A lysine in a loop of LctB, a protein from Bacillus caldotenax, stood out at this site, because both chains of the starting antibody Fv converged on it. All structures and outcomes here were computed, and none was checked by experiment.

Target sequence: MDYAFLGIVAAVLLGSITSLWTVRVQATHRLSLDSLWVLVQWYLTMLLGFAMIYMILQVNGHAVFTPSPNSASKDRLSLLEDSLYLSGMTLLSVGYGDVTPIGVGRWIAIAEALVGYIMPAVIVTRTVFDWDHR

Starting Fv: VH: QVQLVQSGAEVKKPGASVKVSCKASGYTFANFYMHWVRQAPGQGLEWMGYIINGTDFAKYNEKFRGKATMTSDTSASTAYMELSSLRSDDTAVYYCARAQGFYNGFAYWGQGTTVTVSS VL: DIVMTQSPSTLSASVGDRVTITCKASQDVSDDLAWYQQKPGKAPKLLISDATSLQSGVPSRFSGSGSGTEFTLTISSLQPDDFATYFCQQDQYLPLTFGQGTKLEIK

Folding the sequences together gives this model.
Amino acid sequence: MDYAFLGIVAAVLLGSITSLWTVRVQATHRLSLDSLWVLVQWYLTMLLGFAMIYMILQVNGHAVFTPSPNSASKDRLSLLEDSLYLSGMTLLSVGYGDVTPIGVGRWIAIAEALVGYIMPAVIVTRTVFDWDHR
Amino acid sequence: QVQLVQSGAEVKKPGASVKVSCKASGYTFANFYMHWVRQAPGQGLEWMGYIINGTDFAKYNEKFRGKATMTSDTSASTAYMELSSLRSDDTAVYYCARAQGFYNGFAYWGQGTTVTVSS
Amino acid sequence: DIVMTQSPSTLSASVGDRVTITCKASQDVSDDLAWYQQKPGKAPKLLISDATSLQSGVPSRFSGSGSGTEFTLTISSLQPDDFATYFCQQDQYLPLTFGQGTKLEIK
């Protein structure tokens, strides 16, 4: 079940990345609003997707991050909060350091950081390209 | 198959220290949780804390903070627990234990290491 | 810390009897409760996880029930191999805590 869930999350993330390349952004005065909507949607999708990956692995005993130092609980909500926090800080390239990736989680975090870093540039490039070729 | 093999019994005098080892096999040792549980003679079980193997991250039961120190060595696939300033009430059997998941209880136990503290 | 209280502390029964051991948590622990069997000189053996999930290799005469604050372990037909001490353990909050144990003895 949990590995099937991981596969679904990975597929959603890959689909979201590839759909950026295939989506036609209108080259009109609404272009910046459409690009903003796409960007916000993509950031939220990536944040939630990577957070789910961290959480699924952690729940299955594969420690991929160190928990918050002040967390005294094993409950699922605390684990979800740490996973979301790590995902958000990594995606936005903040890296505060109180919840940190370890092991395989470091490679997942690098992939997340790369996606977060290049996504605005990809959207701008698609918008400019679509405009010029219309 | 997962196996946890602990070091042999120790007899120590009060004030000494002891380091118990737990060698793991049958799974990837690094970045998995290793728990330590003690049982005094004729008593129940008492959770001491966990370490994430291969990291410096450990959580201790406050009762044992300052008494116990958990470490690990990924090259030897071995977790360690050191008890300092031993007293007679530290006489117990010490177990290492591992769950299959985060919430699944301890499916895998070491055979136990008896630490006896007597003058 | 969550206190886990087992009852009875000692239970005398005969082979073939149905026995029930109760574990009460001082706070809601959802279904994050495990049951262990321990024989003298041996490490505990996990019987039940998540209050109701029987571990692989554990006889089907063992069953667990309950959620929240009150849990039971039931042995439907006691066998000679079942005379041991039984512990419950909550797995929801740190520090993890065990019940004081229930010794199951031959009547």

Numbering runs sequentially along each chain, with no antibody scheme. Binder residues are marked heavy or light, and all others belong to the target.

That lysine, Lys74, formed a salt bridge with light Asp91 and lay against heavy Phe102, heavy Tyr103 and light Leu94. Nearby, Arg76 paired with light Asp32, while the first two heavy-chain CDRs covered Ala63 and Ile102. Each candidate was built on the best design so far, called the reference, and compared with it.

Candidate 1 changed heavy Lys59 to Ser and heavy Phe102 to Ile. The lysine had hydrogen-bonded to the Ser71 backbone, and the phenylalanine had rested on Val59 and Lys74. Against the reference, the prediction came out worse. No reliable pose emerged, so a poorer fit without the flat ring was only a guess.

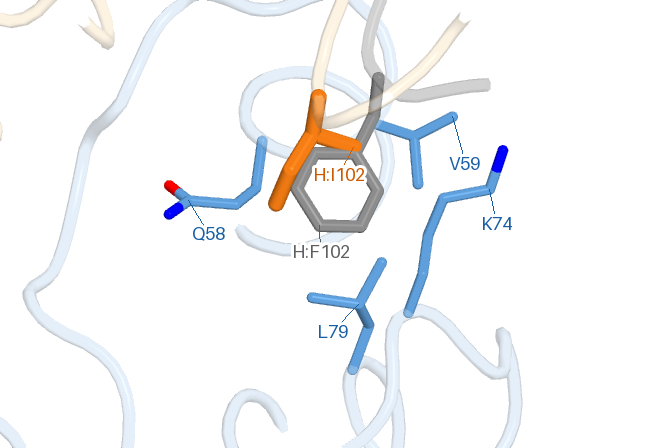
Heavy Phe102 to Ile near target Val59 and Lys74, with the old side chain gray, the new one orange and target residues blue. Throughout, dashed lines are the polar contacts of just the one model drawn; a bond that most other predictions lack is treated as absent in the text.

Candidate 2 changed heavy Lys59 to Tyr and heavy Tyr103 to Asp. The former had reached Ser71; the latter had lain against Lys74 and Arg76 and bonded to the backbones of Lys74 and Asp75. The pair was predicted to be detrimental to binding. The complex could not be placed with confidence, though aspartate plausibly lacked the reach and surface of tyrosine.

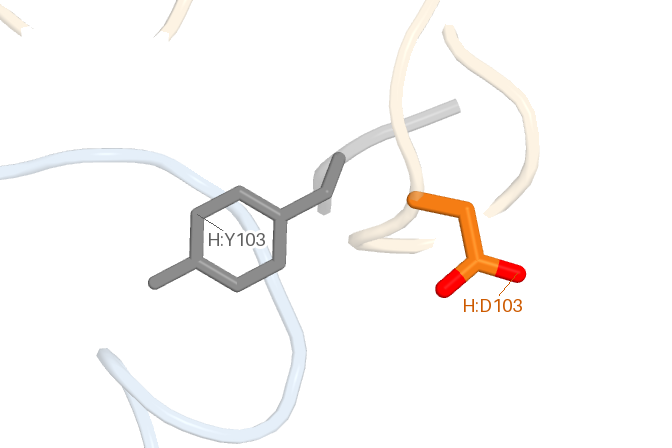
Heavy Tyr103 to Asp, with the old binder laid onto the new pose.

Candidate 3 changed heavy Asn31 to Ile, light Tyr93 to Lys and light Leu94 to Trp. These had contacted the Ala63 backbone, Ser73 and Lys74, respectively. The computed effect on binding was favorable, and all three were carried forward. Heavy Ile31 kept the backbone bond, light Lys93 only grazed Lys74, and light Trp94 covered both Ser73 and Lys74. Light Asp91 and light Leu96 also gained contacts with Lys74, suggesting a snugger enclosure, although no single replacement could be credited.

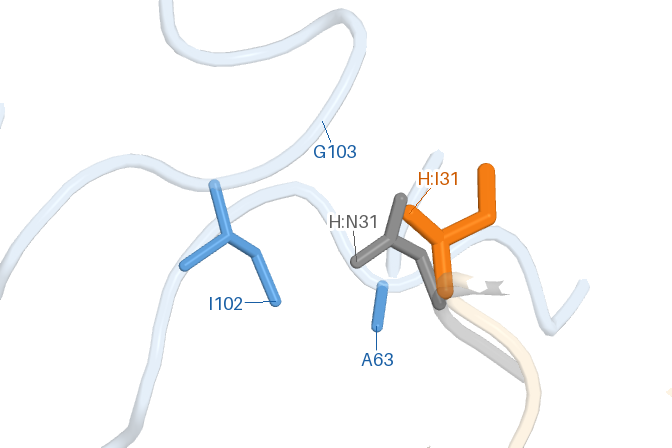
Heavy Asn31 to Ile beside target Ala63, Ile102 and Gly103.

Candidate 4 changed heavy Ile31 to Asn, heavy Phe102 to Tyr, light Lys93 to Tyr and light Trp94 to Tyr. The first had bonded to Ala63, and the others had bordered Lys74. Versus the reference, it was predicted to be equivalent and was not kept. Heavy Tyr102 preserved the phenylalanine's contacts, and light Tyr94 added a backbone bond to Ala72. Contacts lost between Lys74 and light positions 91 and 96 may have offset that gain.

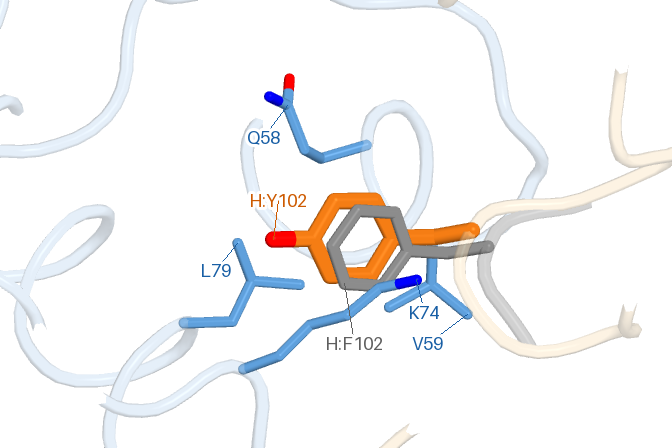
Heavy Phe102 to Tyr among target Val59, Lys74 and Leu79.

Candidate 5 changed light Asp32 to Tyr and light Trp94 to Asp, replacing the partner of Arg76 and the ring over Ser73 and Lys74. This was expected to be strongly detrimental to binding. There was no dependable pose to inspect, but giving up a salt bridge and a broad packing surface together was a plausible cause.

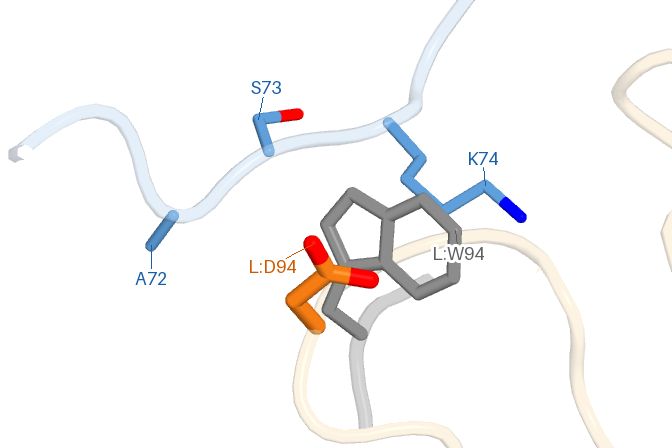
Light Trp94 to Asp beside target Ala72, Ser73 and Lys74.

Candidate 6 changed heavy Ile31 to Leu, at the Ala63 backbone bond, and light Trp94 to Glu, over Ser73 and Lys74. The modelled effect was strongly unfavorable, again without a trustworthy pose. Since the heavy replacement was conservative, suspicion fell on an acid at light 94, a feature shared with candidate 5 but never tested alone.

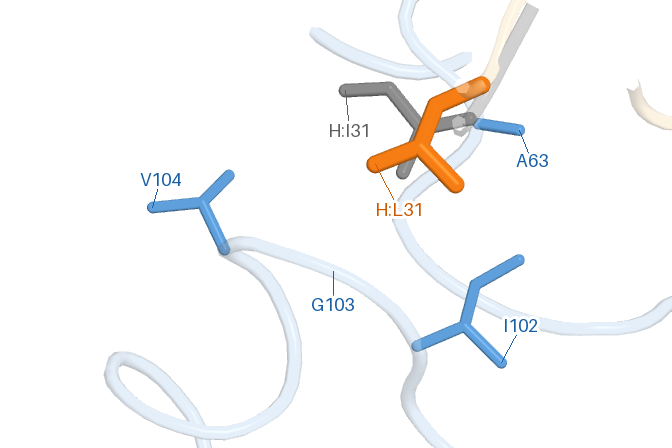
Heavy Ile31 to Leu near target Ala63, Ile102 and Val104.

Candidate 7 changed heavy Ile31 to Asn, heavy Phe32 to Arg, light Asp91 to Leu and light Leu96 to Glu. The heavy residues had touched Ala63 and Gly61, while the light ones had given Lys74 a salt bridge and a packing partner. Against the reference, the prediction was better, and all four were retained. Light Glu96 took over the salt bridge, light Leu91 kept a backbone bond to Lys74, and heavy Arg32 lay against His62. The acid may have met the lysine more comfortably from its new position, though the heavy replacements could also have contributed.

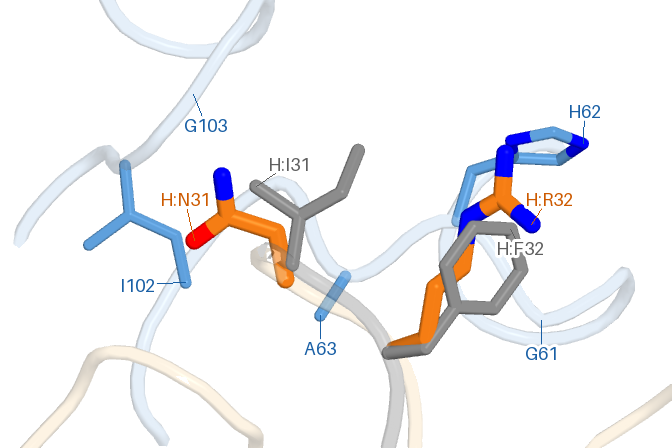
Heavy Ile31 to Asn and heavy Phe32 to Arg along target Gly61, His62 and Ala63.

Candidate 8 changed light Lys93 to Tyr and light Trp94 to Leu. The lysine had skimmed Lys74, and the tryptophan had covered it and Ser73. The pair was predicted to be neutral for binding, so the reference stood. Light Tyr93 scarcely reached Asp75, and light Leu94 touched the same residues as the tryptophan, suggesting that a smaller hydrophobic group sufficed in this background.

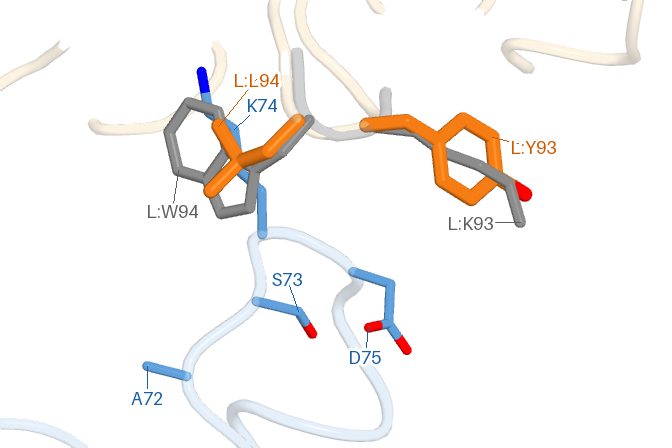
Light Trp94 to Leu and light Lys93 to Tyr beside target Ser73, Lys74 and Asp75.

Candidate 9 changed heavy Asn31 to Tyr and heavy Lys59 to Leu. They had hydrogen-bonded to the backbones of Ala63 and Ala72, respectively. The computed effect was slightly favorable, and both entered the reference. Heavy Tyr31 kept its main-chain bond and spread its ring over Ile102 and Gly103, whereas heavy Leu59 hardly met Ala72. Covering that nonpolar patch seemed the likelier source of the small gain.

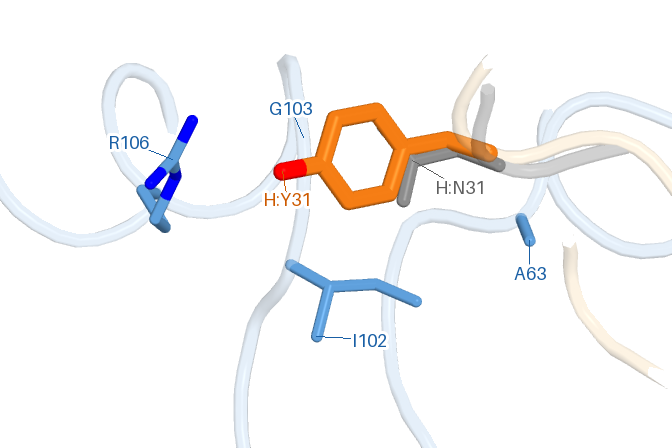
Heavy Asn31 to Tyr near target Ala63, Ile102 and Gly103.

Candidate 10 changed heavy Tyr31 to Asn, heavy Gln100 to Glu and heavy Phe102 to Tyr. In that order, they had covered Ile102 and Gly103, brushed Asn60 and Gly61, and pressed against Val59 and Lys74. Set beside the reference, it was predicted to be equivalent and was not adopted. Heavy Asn31 lost the ring's packing, heavy Glu100 stayed peripheral, and heavy Tyr102 reached Leu79. Losses and gains may have cancelled.

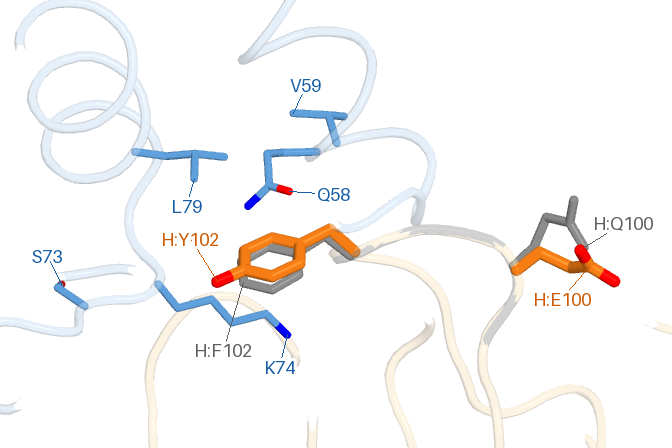
Heavy Phe102 to Tyr and heavy Gln100 to Glu with target Val59, Lys74 and Leu79.

Candidate 11 changed heavy Tyr31 to Arg, over Ile102 and Gly103, and light Leu91 to Glu, at a backbone bond to Lys74. These were expected to harm binding. Heavy Arg31 lost Ile102 and brought a positive charge close to Arg106, so repulsion was a reasonable explanation. Light Glu91 kept the backbone bond without adding a salt bridge.

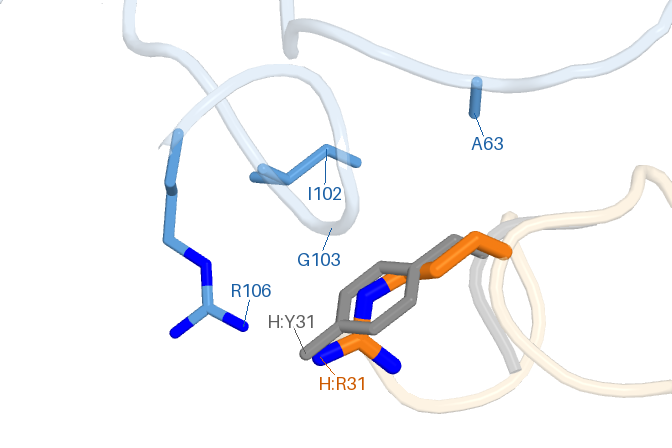
Heavy Tyr31 to Arg near target Ile102, Gly103 and Arg106.

Candidate 12 changed heavy Tyr31 to Gly, heavy Thr55 to Ser and light Trp94 to Leu. The tyrosine had covered Ile102, the threonine had just reached it, and the tryptophan had rested on Ser73 and Lys74. The modelled effect was slightly unfavorable. Heavy Ser55 and light Leu94 matched the old contacts, but heavy Gly31 kept only its backbone bond and heavy Ile52 slipped off Ile102. Uncovering that patch probably accounted for the dip.

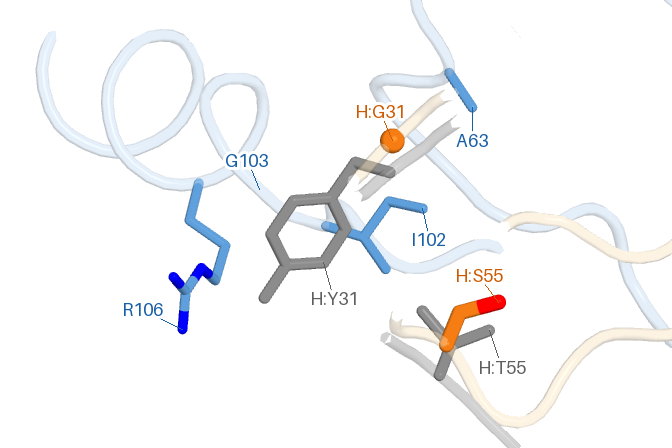
Heavy Tyr31 to Gly and heavy Thr55 to Ser around target Ala63 and Ile102.

Candidate 13 changed heavy Tyr31 to Asn and heavy Phe102 to Tyr, whose rings had lain on the Ile102 patch and on Val59 and Lys74, respectively. Compared with the reference, the prediction was worse. Heavy Tyr102 gained Leu79, apparently too little to repay the packing lost at heavy 31. Candidate 10 had differed only by heavy Glu100 yet held level, a difference the contacts did not explain.

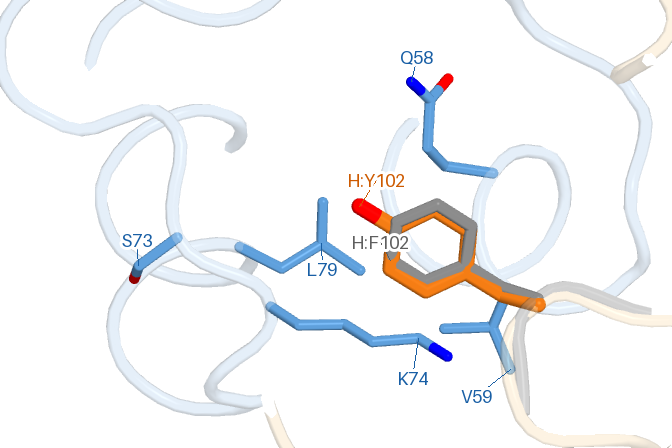
Heavy Phe102 to Tyr with target Val59, Ser73, Lys74 and Leu79.

Candidate 14 changed heavy Tyr33 to Phe and light Gln92 to Leu. The tyrosine had hydrogen-bonded to Gln58 and leaned on Gly61 and Ala63, while the glutamine had skirted Lys74 through Arg76. The pair was predicted to be neutral and was left out. Heavy Phe33 lost the bond but kept the packing, and light Leu92 remained marginal, so the ring seemed to matter more than its hydroxyl.

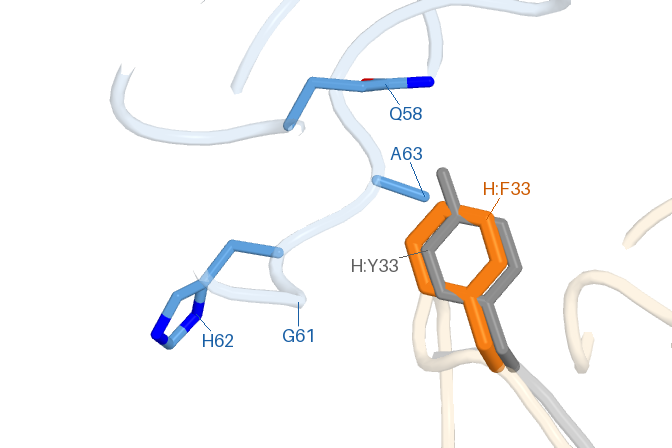
Heavy Tyr33 to Phe beside target Gln58, Gly61 and Ala63.

Candidate 15 changed light Leu91 to Glu and light Trp94 to Gln. One had made a backbone bond to Lys74, and the other had covered Ser73 and Lys74. The computed effect was about nil, leaving the reference in place. Light Glu91 kept its bond, while light Gln94 traded packing for hydrogen bonds with Lys74 and Asp75, which may have compensated. This also pointed toward the arginine as the liability in candidate 11.

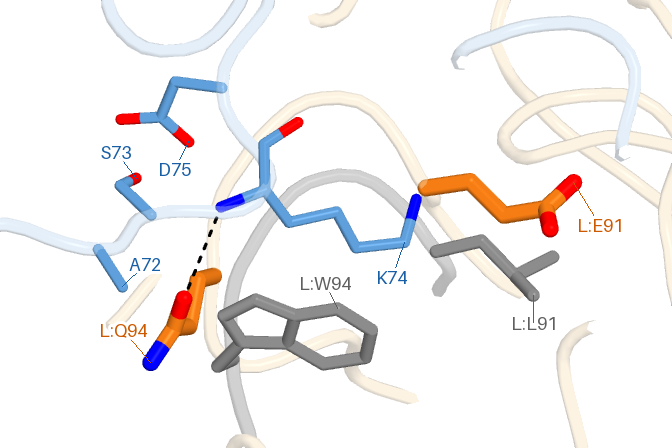
Light Trp94 to Gln and light Leu91 to Glu along target Ser73, Lys74 and Asp75.

Candidate 16 changed heavy Phe102 to Tyr and light Trp94 to Leu, both of which had flanked Lys74. Versus the reference, the prediction was equivalent, and neither was kept. Both new residues reproduced the old contacts. Their apparent tolerance suggested that the declines in candidates 12 and 13 owed more to heavy 31.

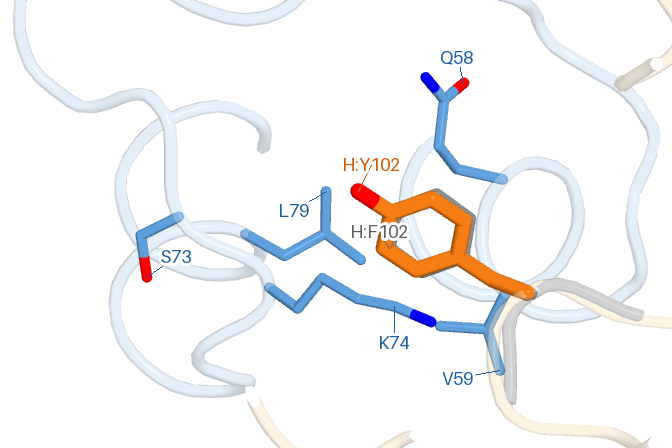
Heavy Phe102 to Tyr near target Gln58, Val59 and Lys74.

Candidate 17 changed heavy Tyr31 to Ser and heavy Gly101 to Thr. The tyrosine had covered Ile102 and Gly103, and the glycine had sat loosely beside Val59 through Gly61. The replacements were expected to be detrimental to binding. Heavy Thr101 gained packing against Asn60, but heavy Ser31 and heavy Ile52 both fell short of Ile102. Exposure of that patch was again a likely cause, although removing glycine could also have strained the loop.

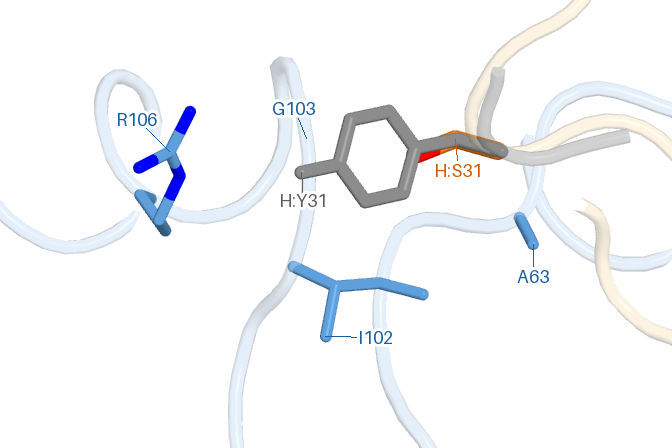
Heavy Tyr31 to Ser near target Ala63, Ile102 and Gly103.

The best design overall was candidate 9, predicted to be far better than the start, with moderate confidence in its interface. It carried heavy Tyr31, Arg32 and Leu59 together with light Leu91, Lys93, Trp94 and Glu96.

Final Fv: VH: QVQLVQSGAEVKKPGASVKVSCKASGYTFAYRYMHWVRQAPGQGLEWMGYIINGTDFALYNEKFRGKATMTSDTSASTAYMELSSLRSDDTAVYYCARAQGFYNGFAYWGQGTTVTVSS VL: DIVMTQSPSTLSASVGDRVTITCKASQDVSDDLAWYQQKPGKAPKLLISDATSLQSGVPSRFSGSGSGTEFTLTISSLQPDDFATYFCQQLQKWPETFGQGTKLEIK

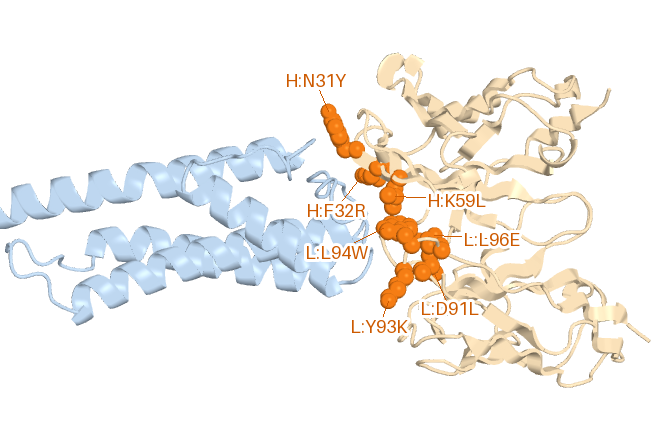
The whole final complex, with the target pale blue, the binder pale orange and side chains that differ from the start as orange spheres.

Taken together, the predictions favored an acid for each of the target loop's two basic residues: light Glu96 for Lys74 and light Asp32 for Arg76. They also favored aromatic packing around that lysine, from Phe or Tyr at heavy 102 and Tyr at heavy 103. Light 94 accepted Trp, Tyr, Leu or Gln in the backgrounds tried. Across the site, they preferred Tyr at heavy 31 over Ile102 and Gly103, and accepted Tyr or Phe at heavy 33 against Gly61 and Ala63. Heavy Ile52 and heavy Phe57 added packing but were never varied.

Since replacements always came in groups, the things to avoid remained inferences: an acid at light 94, loss of the Arg76 salt bridge, a small or positively charged side chain at heavy 31, and removal of the rings at heavy 102 and 103.